User: I have an antibody Fv designed against a YdhG-like domain-containing protein from Rhodopirellula. How does it sit on the target?

Target: MQNDEKSADSLSDTSVAVHGLIHNVLSRCRSEIEEAGKANASIEWHRRLTGLGIGLTLWSMRSNSTKHRFGIVFKPNGNQMAVEMFKGGRVQPFDVFHLDDLNEEVIRSLITRLLVDAPFK

Starting design: VH: EVQLVQSGAEVKKPGSSVKVSCKASGGSFSNSAISWVRQAPGQGLEWMGGIDIFFGTTNYAQKFQGRVTITADESTSTAYMELSSLRSEDTAVYYCARSDLYSYLFSIWGQGTLVTVSS VL: NFMLTQPHSVSESPGKTVTISCTRSSGSIRSSNVYWYQQRPGSAPTTVIYRNKKRPSGVPDRFSGSIDSSSNSASLTISGLKTEDEADYYCQSYDSSTGVAVFGGGTKLTVL

Predicted starting complex, target first:
């Protein structure tokens, strides 16, 4: 059975596509959020015991001296995407879905949901 | 419950303009988007454009760019669509629909407004 | 922009199963979500499937949606057909990079 070689190639291609898609969408979302005056935003890698993710960290435009950690982290794990929200050091689940369902629309809808619930407006 | 109530039917002459209103009740108007979709007699649904009220941005289908203007008034929870330089082929039912910011779903539709363009 | 192509009409008998296709002309069908709307004569459309395969509350589980990447298409499947299912059905998707919504041409379902 040739599953191992094809599976390894597929996982590698899927991993590259997943990382590229998330990064590109987050970059566009960051620009849009800042241009609309909704928040300051940065793209950050998150290295925790729960795994490695990429996310968007937001903080108030009205708070000059201290970053307020509010944001979202996308953590691929196998064929699943685990999405977490963090707020003031607390992390909670935000969404979970199969990687086949990942697209720009899903990423954008999660970012919009985060912004609607932002503690700083 | 969220509802969208549109203004009444209109009869217009070619070359004029029409402005259709869409009043939302229930839910958070500020956290929504309103799209406009039309349907000519015996034809399918055609997206015209929309307004994302949360970001304050509009987007139009290229076919209508330059003729359509979509606005919203948050104080009255009302969206508007104005179509100018009317032609007979603009005769249609015009729907407003609330887009879910989380999924781009047209989850709630207005009842429709018939606009008839005739000489 | 892309087009979504649907058959003009389909028909089938009560109790049987029908599948309505929705084929995307360019770019991947998976690059954005597919939505399905039912429209009865004289009424506004209502949602039967969102985000490719999810059903809103109140929509019977005999309605299902699927995506086929190899044919670059989405499908709405209605099993156990009832006469009340007779309606026009539209698929819809977005070009998320431009925010442009695209509807399919619609399919008239007749239940005979």
């Amino acid at each position: 059975m040739q599953n191992d070689e094809k599976s390894a190639d597929s996982l590698s291609d899927t991993s590259v596509a997943v990382h590229g898609l998330i990064h590109n969408v987050l970059s566009r979302c960051r620009s849009e959020i800042e241009e609309a005056g909704k928040a300051n935003a940065s793209i950050e890698w998150h290295r925790r015991l729960t795994g490695l993710g990429i996310g968007l960290t937001l903080w108030s435009m009205r708070s000059n001296s201290t970053k307020h950690r509010f944001g979202i982290v996308f953590k691929p794990n196998g064929n699943q995407m685990a999405v977490e929200m963090f707020k003031g050091g607390r992390v909670q689940p935000f969404d979970v879905f199969h990687l086949d369902d990942l697209n720009e629309e899903v990423i954008r809808s999660l970012i919009t949901r985060l912004l609607v619930d932002a503690p700083f407006k | 419950e969220v509802q969208l109530v549109q203004s009444g039917a209109e009869v217009k002459k070619p070359g004029s303009s029409v402005k259709v209103s869409c009043k939302a009740s229930g839910g958070s108007f500020s956290n929504s988007a309103i799209s406009w979709v039309r349907q000519a007699p015996g034809q399918g649904l055609e997206w015209m454009g929309g307004i994302d009220i949360f970001f304050g941005t509009t987007n139009y289908a290229q076919k209508f760019q330059g003729r359509v203007t979509i606005t919203a008034d948050e104080s009255t929870s009302t969206a508007y669509m104005e179509l100018s330089s009317l032609r007979s082929e603009d005769t249609a039912v015009y729907y407003c629909a609330r887009s879910d910011l989380y999924s781009y779903l047209f989850s709630i539709w207005g009842q429709g407004t018939l606009v008839t363009v005739s000489s | 922009n892309f087009m979504l192509t649907q058959p003009h009409s389909v028909s089938e008998s009560p109790g049987k199963t029908v599948t309505i296709s929705c084929t995307r002309s360019s770019g991947s069908i998976r690059s954005s979500n597919v939505y399905w709307y039912q429209q009865r004569p004289g009424s506004a459309p209502t949602t039967v499937i969102y985000r490719n395969k999810k059903r809103p509350s109140g929509v019977p589980d005999r309605f299902s949606g699927s995506i086929d990447s190899s044919s670059n298409s989405a499908s709405l499947t209605i099993s156990g057909l009832k006469t009340e299912d007779e309606a026009d059905y539209y698929c819809q998707s977005y070009d998320s990079s431009t925010g442009v919504a695209v509807f399919g041409g619609g399919t008239k379902l007749t239940v005979l």

Reply: All structures and outcomes here are computed, not measured, with each effect judged by comparing predicted interfaces. Residues are numbered sequentially along each chain, without an antibody numbering scheme.

VH lies mainly against helices. In CDR-H2, VH Phe54 rests on target Lys38, Leu115 and Val116, with a backbone hydrogen bond to that lysine, and VH Phe55 meets target Ala36. VH Asn31 touches target Val116, while CDR-H3 runs along target Glu105, Ser109, Thr112 and Arg113.

VL faces an acidic, polar patch. VL Arg30 and Lys53 form salt bridges with target Asp101, and VL Asn33 and Tyr35 hydrogen-bond to target Glu105. This design is the first template, meaning the best so far, on which each variant is built.

User: What does VH Y104E do?

Reply: VH Tyr104 in CDR-H3 leans against target Glu105. The variant comes out behind in the prediction. Glutamate finds no stable contact, and VH Leu101 loses target Thr112. In this setting, an acid probably cannot replace the ring's packing beside another acid.

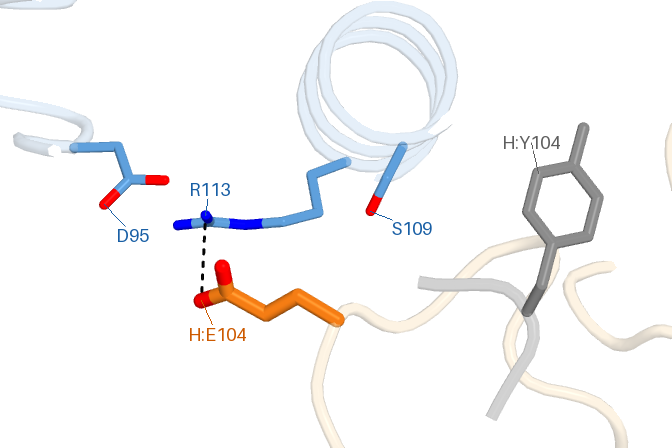
VH Y104E near target Asp95, Ser109 and Arg113, with the old binder overlaid on the new pose, the old side chain gray, the new one orange and target residues blue. The close-ups each come from a single predicted structure, whose polar contacts are dashed; the text counts only contacts that most of the models share.

User: And VL R30N?

Reply: Besides pairing with target Asp101, VL Arg30 in CDR-L1 hydrogen-bonds to the backbone of target Asp100 and, through its own backbone, to target Asn103. Predicted affinity falls sharply, and no reliable pose emerges. Asparagine likely lacks the reach and charge this patch needs.

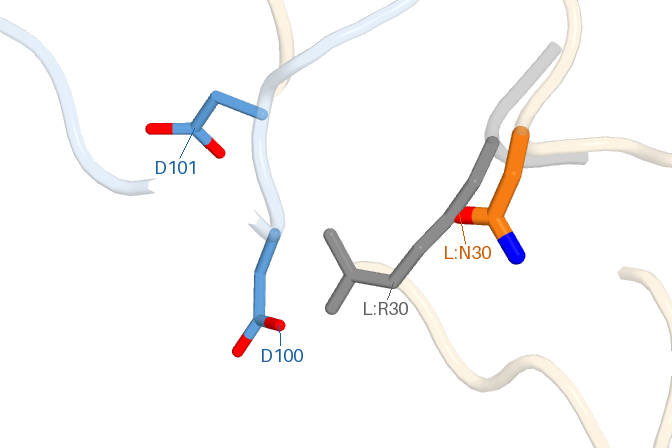
VL R30N beside target Asp100 and Asp101.

User: What about VL N33K?

Reply: VL Asn33 nestles against target Glu105 and hydrogen-bonds to both it and target Asn103. The edit is predicted to diminish binding greatly, leaving the placement uncertain. Lysine's charge looks suitable, but its long side chain probably cannot reproduce the compact amide's bonds.

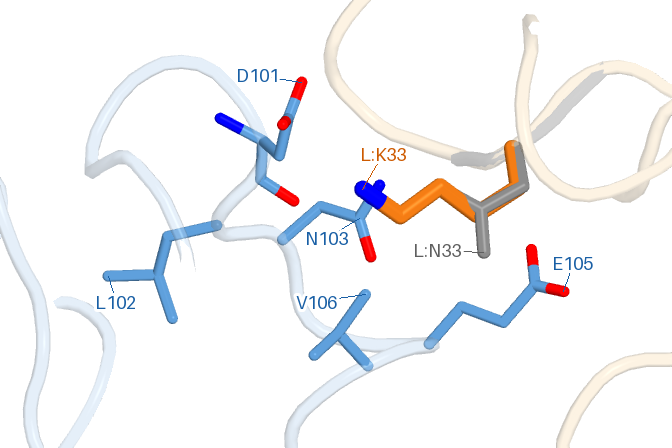
VL N33K laid onto the earlier pose, with target Asp101, Asn103, Glu105 and Val106.

User: How does VH Y102R fare?

Reply: VH Tyr102 lies across target Ser109, Thr112 and Arg113. Arginine is predicted to boost binding, and this variant becomes the template. The new side chain rests on target Arg113 and Val116 and forms a salt bridge with target Asp117. Adding a charge pair while still packing along the helix plausibly explains the gain.

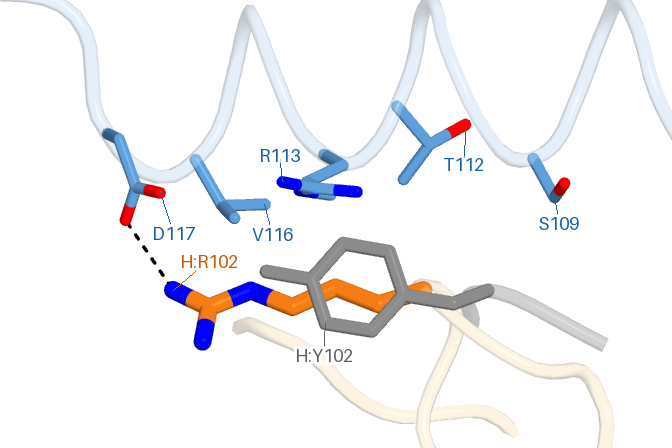
VH Y102R among target Ser109, Thr112, Arg113, Val116 and Asp117.

User: What happens with VH A33T/R102F plus VL S32D?

Reply: VH Ala33 has no stable contact, VH Arg102 holds the bridge to target Asp117, and VL Ser32 grazes target Asn103 and Glu105. The combination comes out far behind in the prediction, with no dependable pose. Losing the bridge and adding an acid near target Glu105 could both hurt, but the effects cannot be separated.

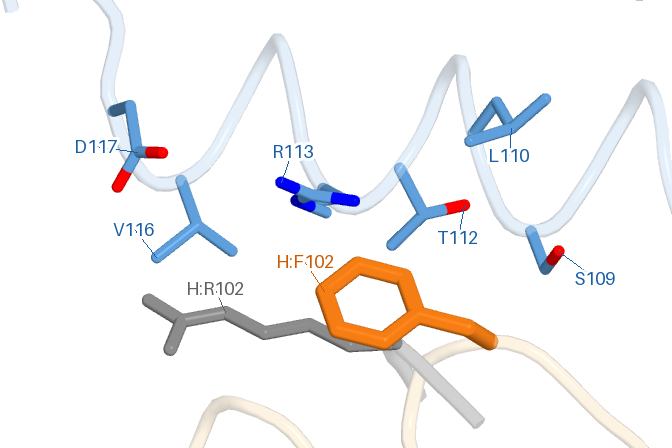
VH R102F with target Ser109, Thr112, Arg113, Val116 and Asp117.

User: And VH S99D/L101G with VL R30S?

Reply: VH Ser99 makes no lasting contact, VH Leu101 sits on target Thr112, and VL Arg30 engages target Asp100, Asp101 and Asn103. Predicted affinity falls steeply, and the pose is unresolved. The missing arginine is a likely contributor, though glycine may also loosen CDR-H3.

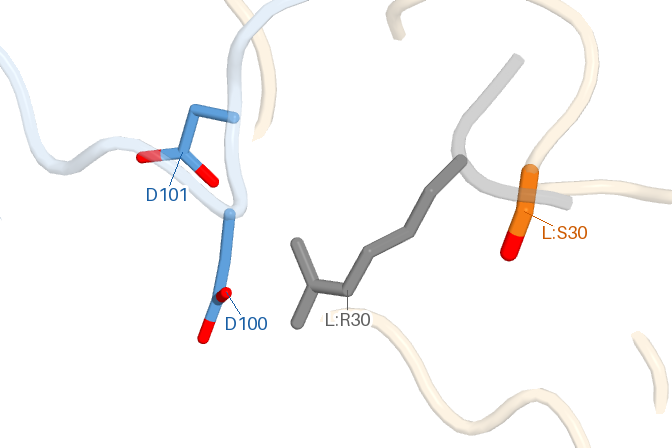
VL R30S near target Asp100 and Asp101.

User: What does VL R30L do alone?

Reply: It replaces the same arginine, which rests against target Asp100 and pairs with target Asp101. This variant lands far behind in the prediction and cannot be placed reliably. Leucine offers hydrocarbon bulk, which apparently is no substitute for charge beside two aspartates.

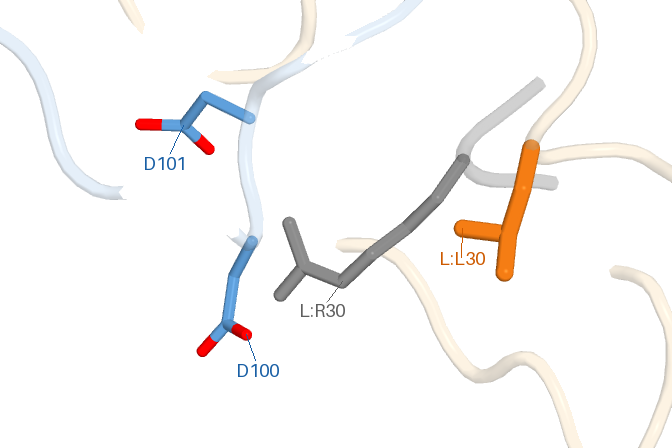
VL R30L next to target Asp100 and Asp101.

User: How about VH L101E with VL R30Y?

Reply: VH Leu101 touches target Thr112, and VL Arg30 bridges to target Asp101. Together the edits are predicted to diminish binding severely, with no trustworthy pose. That fits the other replacements of this arginine, although putting a charge at a packing position may share the blame.

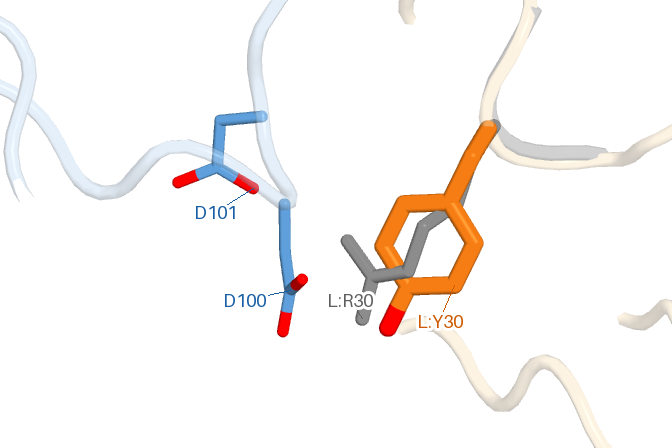
VL R30Y laid onto the earlier pose, by target Asp100 and Asp101.

User: What comes of VH N31R/S103N/S107D?

Reply: VH Asn31 in CDR-H1 touches target Val116, while neither serine has a stable contact. Predicted affinity rises, and all three edits enter the template. VH Arg31 keeps the valine contact and adds a salt bridge to target Asp117, and the other two positions stay disengaged. The bridge is the most visible explanation, but no variant isolates it.

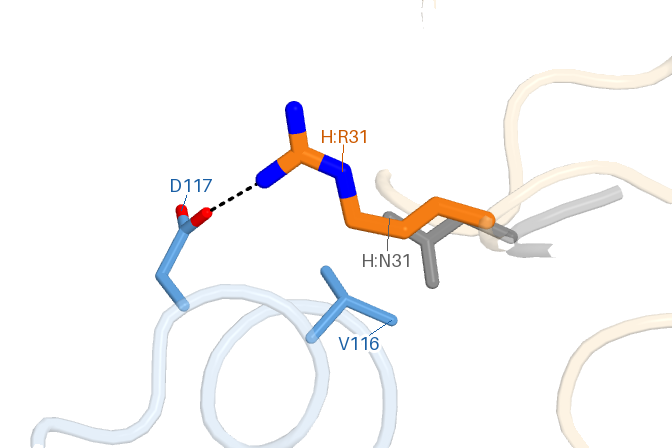
VH N31R with target Val116 and Asp117.

User: What does VH Y104E do on this template?

Reply: Here VH Tyr104 lies against target Ser109 and hydrogen-bonds to target Thr112. The variant comes out far behind in the prediction. Glutamate keeps the serine contact but sits close to target Glu105, and VH Phe55 loses target Ala36. Repulsion between the acids and the missing hydrogen bond probably both count.

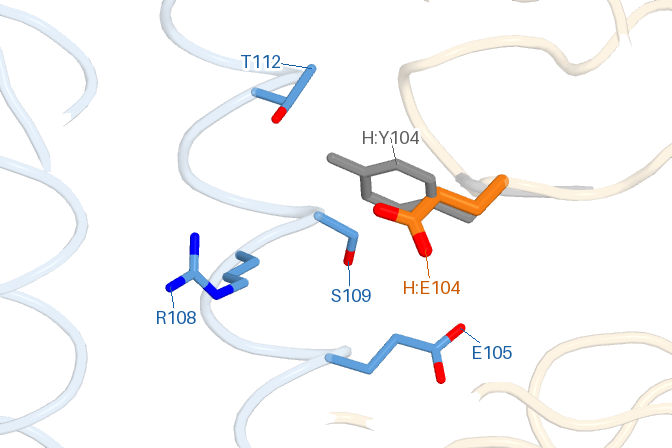
VH Y104E among target Glu105, Arg108, Ser109 and Thr112.

User: And VL N52D?

Reply: VL Asn52 in CDR-L2 only brushes target Asp101. Predicted affinity falls a long way, and no pose is convincing. The side chain hardly changes size, so repulsion from that aspartate is the likely cause.

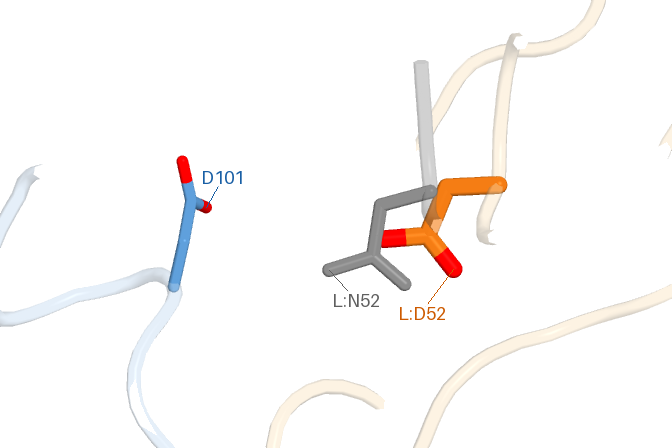
VL N52D beside target Asp101.

User: What about VL N52H?

Reply: The edit starts from the same glancing contact with target Asp101. Predicted binding is essentially unchanged, so the template keeps asparagine. Histidine settles against the aspartate, suggesting that this position tolerates extra bulk better than negative charge.

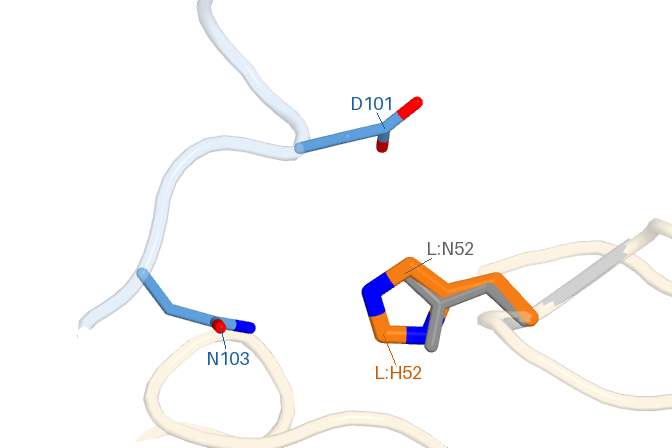
VL N52H beside target Asp101.

User: How does VH D52N turn out?

Reply: VH Asp52 in CDR-H2 has no persistent contact with the target. The variant comes out ahead in the prediction and becomes the template. Asparagine has no such contact either, so the contacts do not explain the gain. Shedding a negative charge may help against a largely acidic site.

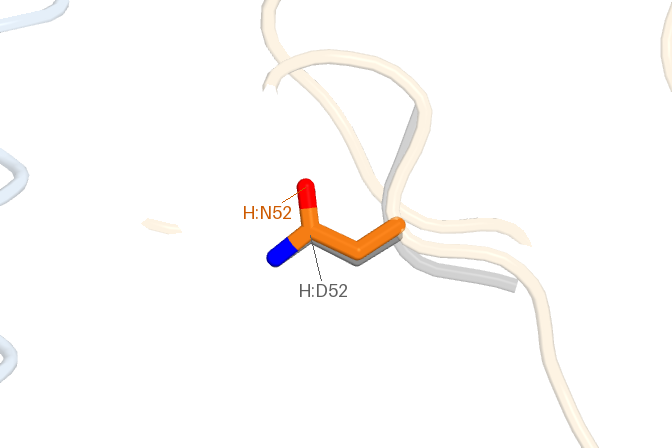
VH D52N, with no target residue near enough to draw.

User: And VL R51Y?

Reply: VL Arg51 lightly touches target Asp95 and Val106. The variant comes out about level in the prediction, and arginine stays. Tyrosine rests on target Val106 and hydrogen-bonds to target Ser109, perhaps just offsetting the lost charge.

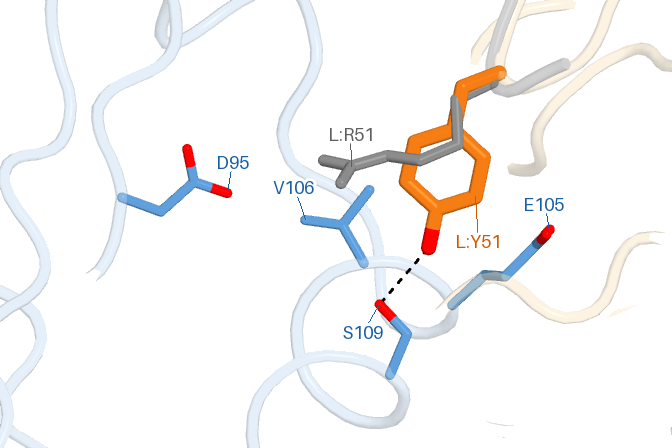
VL R51Y with target Asp95, Glu105, Val106 and Ser109.

User: What does VL N33H do?

Reply: VL Asn33 still hydrogen-bonds to target Asn103 and Glu105. Histidine is predicted to diminish binding sharply. It keeps the bonds to target Glu105 and gains contact with target Val106, but loses the bond to target Asn103. Taken with the lysine variant, this suggests that a small amide linking both partners matters more than extra packing.

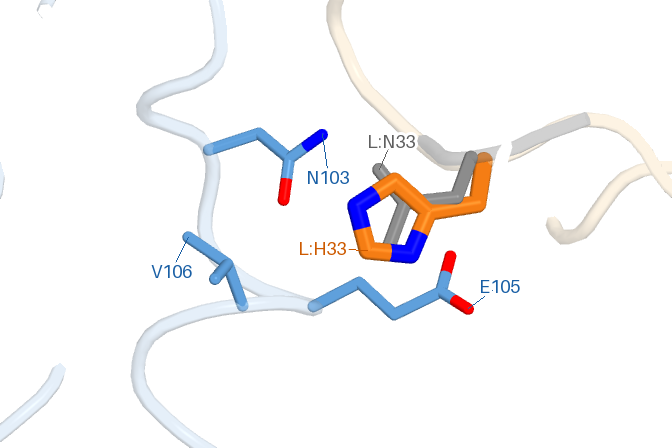
VL N33H near target Asn103, Glu105 and Val106.

User: What about VH L101H with VL N33K?

Reply: VH Leu101 contacts target Thr112, and VL Asn33 links target Asn103 and Glu105. Predicted affinity falls heavily, with no settled pose. The lysine edit does that alone on the starting design, so little can be inferred about the histidine.

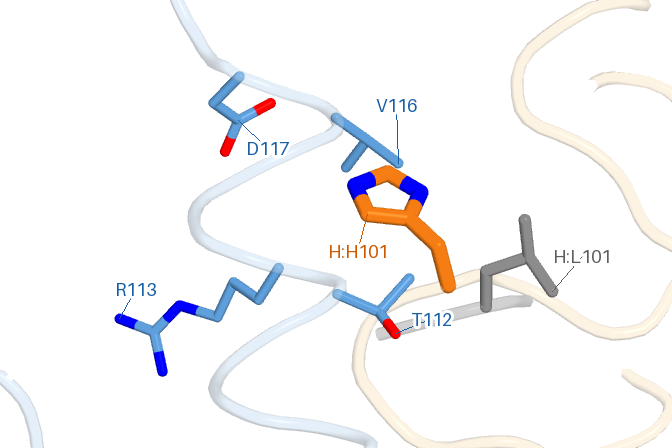
VH L101H laid onto the earlier pose, with target Thr112, Arg113, Val116 and Asp117.

User: How does VH Y104E/L105Y fare?

Reply: VH Tyr104 now rests on target Glu105 and Ser109, while VH Leu105 has no stable contact. The pair is predicted to boost binding, and both edits join the template.

VH Glu104 keeps target Ser109 and forms a salt bridge with target Arg113, despite lying near target Asp95. VH Tyr105 makes no lasting contact. VH Leu101 gains target Val116, VH Arg102 shifts its packing from target Arg113 to Asp117, and VL Arg51 ends up near the like-charged target Arg113.

Since VH Y104E alone falls behind twice, the neighbouring tyrosine may reshape the loop so that glutamate finds a positive partner. The template has also gained VH D52N since those variants, however, so the tyrosine's role remains uncertain.

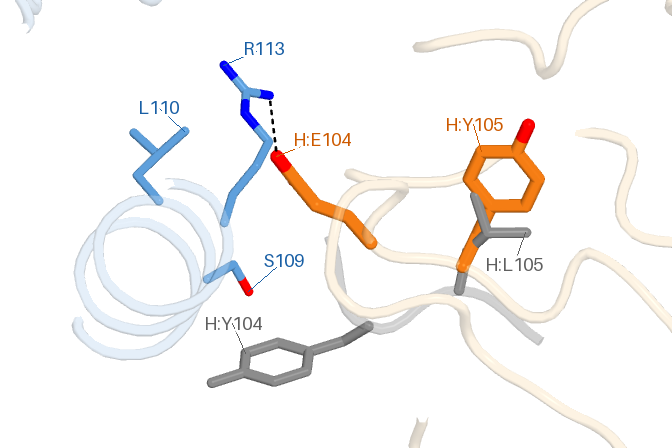
VH Y104E/L105Y with target Ser109, Leu110 and Arg113, the old binder overlaid on the new pose.

User: Which design is best overall?

Reply: It is the one carrying VH N31R/D52N/Y102R/S103N/Y104E/L105Y/S107D, with VL unchanged. It comes out far ahead of the start in the prediction, with a confidently modelled interface.

Final design: VH: EVQLVQSGAEVKKPGSSVKVSCKASGGSFSRSAISWVRQAPGQGLEWMGGINIFFGTTNYAQKFQGRVTITADESTSTAYMELSSLRSEDTAVYYCARSDLRNEYFDIWGQGTLVTVSS VL: NFMLTQPHSVSESPGKTVTISCTRSSGSIRSSNVYWYQQRPGSAPTTVIYRNKKRPSGVPDRFSGSIDSSSNSASLTISGLKTEDEADYYCQSYDSSTGVAVFGGGTKLTVL

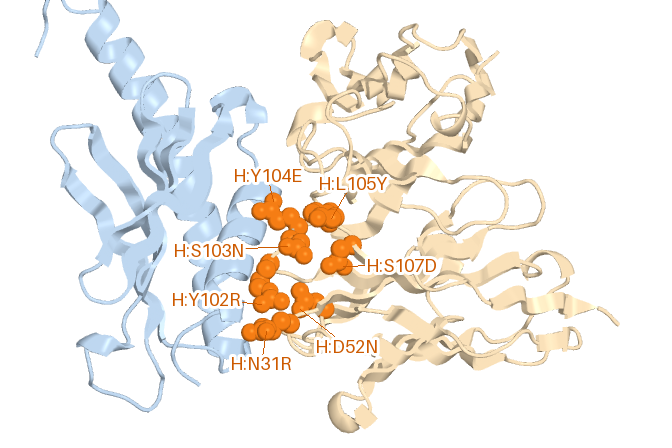
The whole final complex, with the target pale blue, the binder pale orange and side chains that differ from the start as orange spheres.

User: So what does this target want from a binder?

Reply: The predictions favor positive and hydrogen-bonding side chains over its acidic patch. The strongest cases are arginine at VL 30, reaching target Asp100 and Asp101, and asparagine at VL 33, linking target Asn103 and Glu105. In the final model, VL Asn52 and Lys53 also engage target Asp101, and VL Arg51 and Lys54 pair with target Asp95.

In VH, they favor arginine at 102, paired with target Asp117. VH Arg31 rests on target Val116, though its salt bridge does not persist. VH Phe54, Phe55 and Leu101 supply hydrophobic packing around target Ala36, Thr112, Leu115 and Val116, but no variant tests them individually. Glutamate at VH 104 is favored only in the setting where it reaches target Arg113.

The predictions argue against neutral replacements at VL 30, larger side chains at VL 33, and new acids facing target Asp101 or Glu105.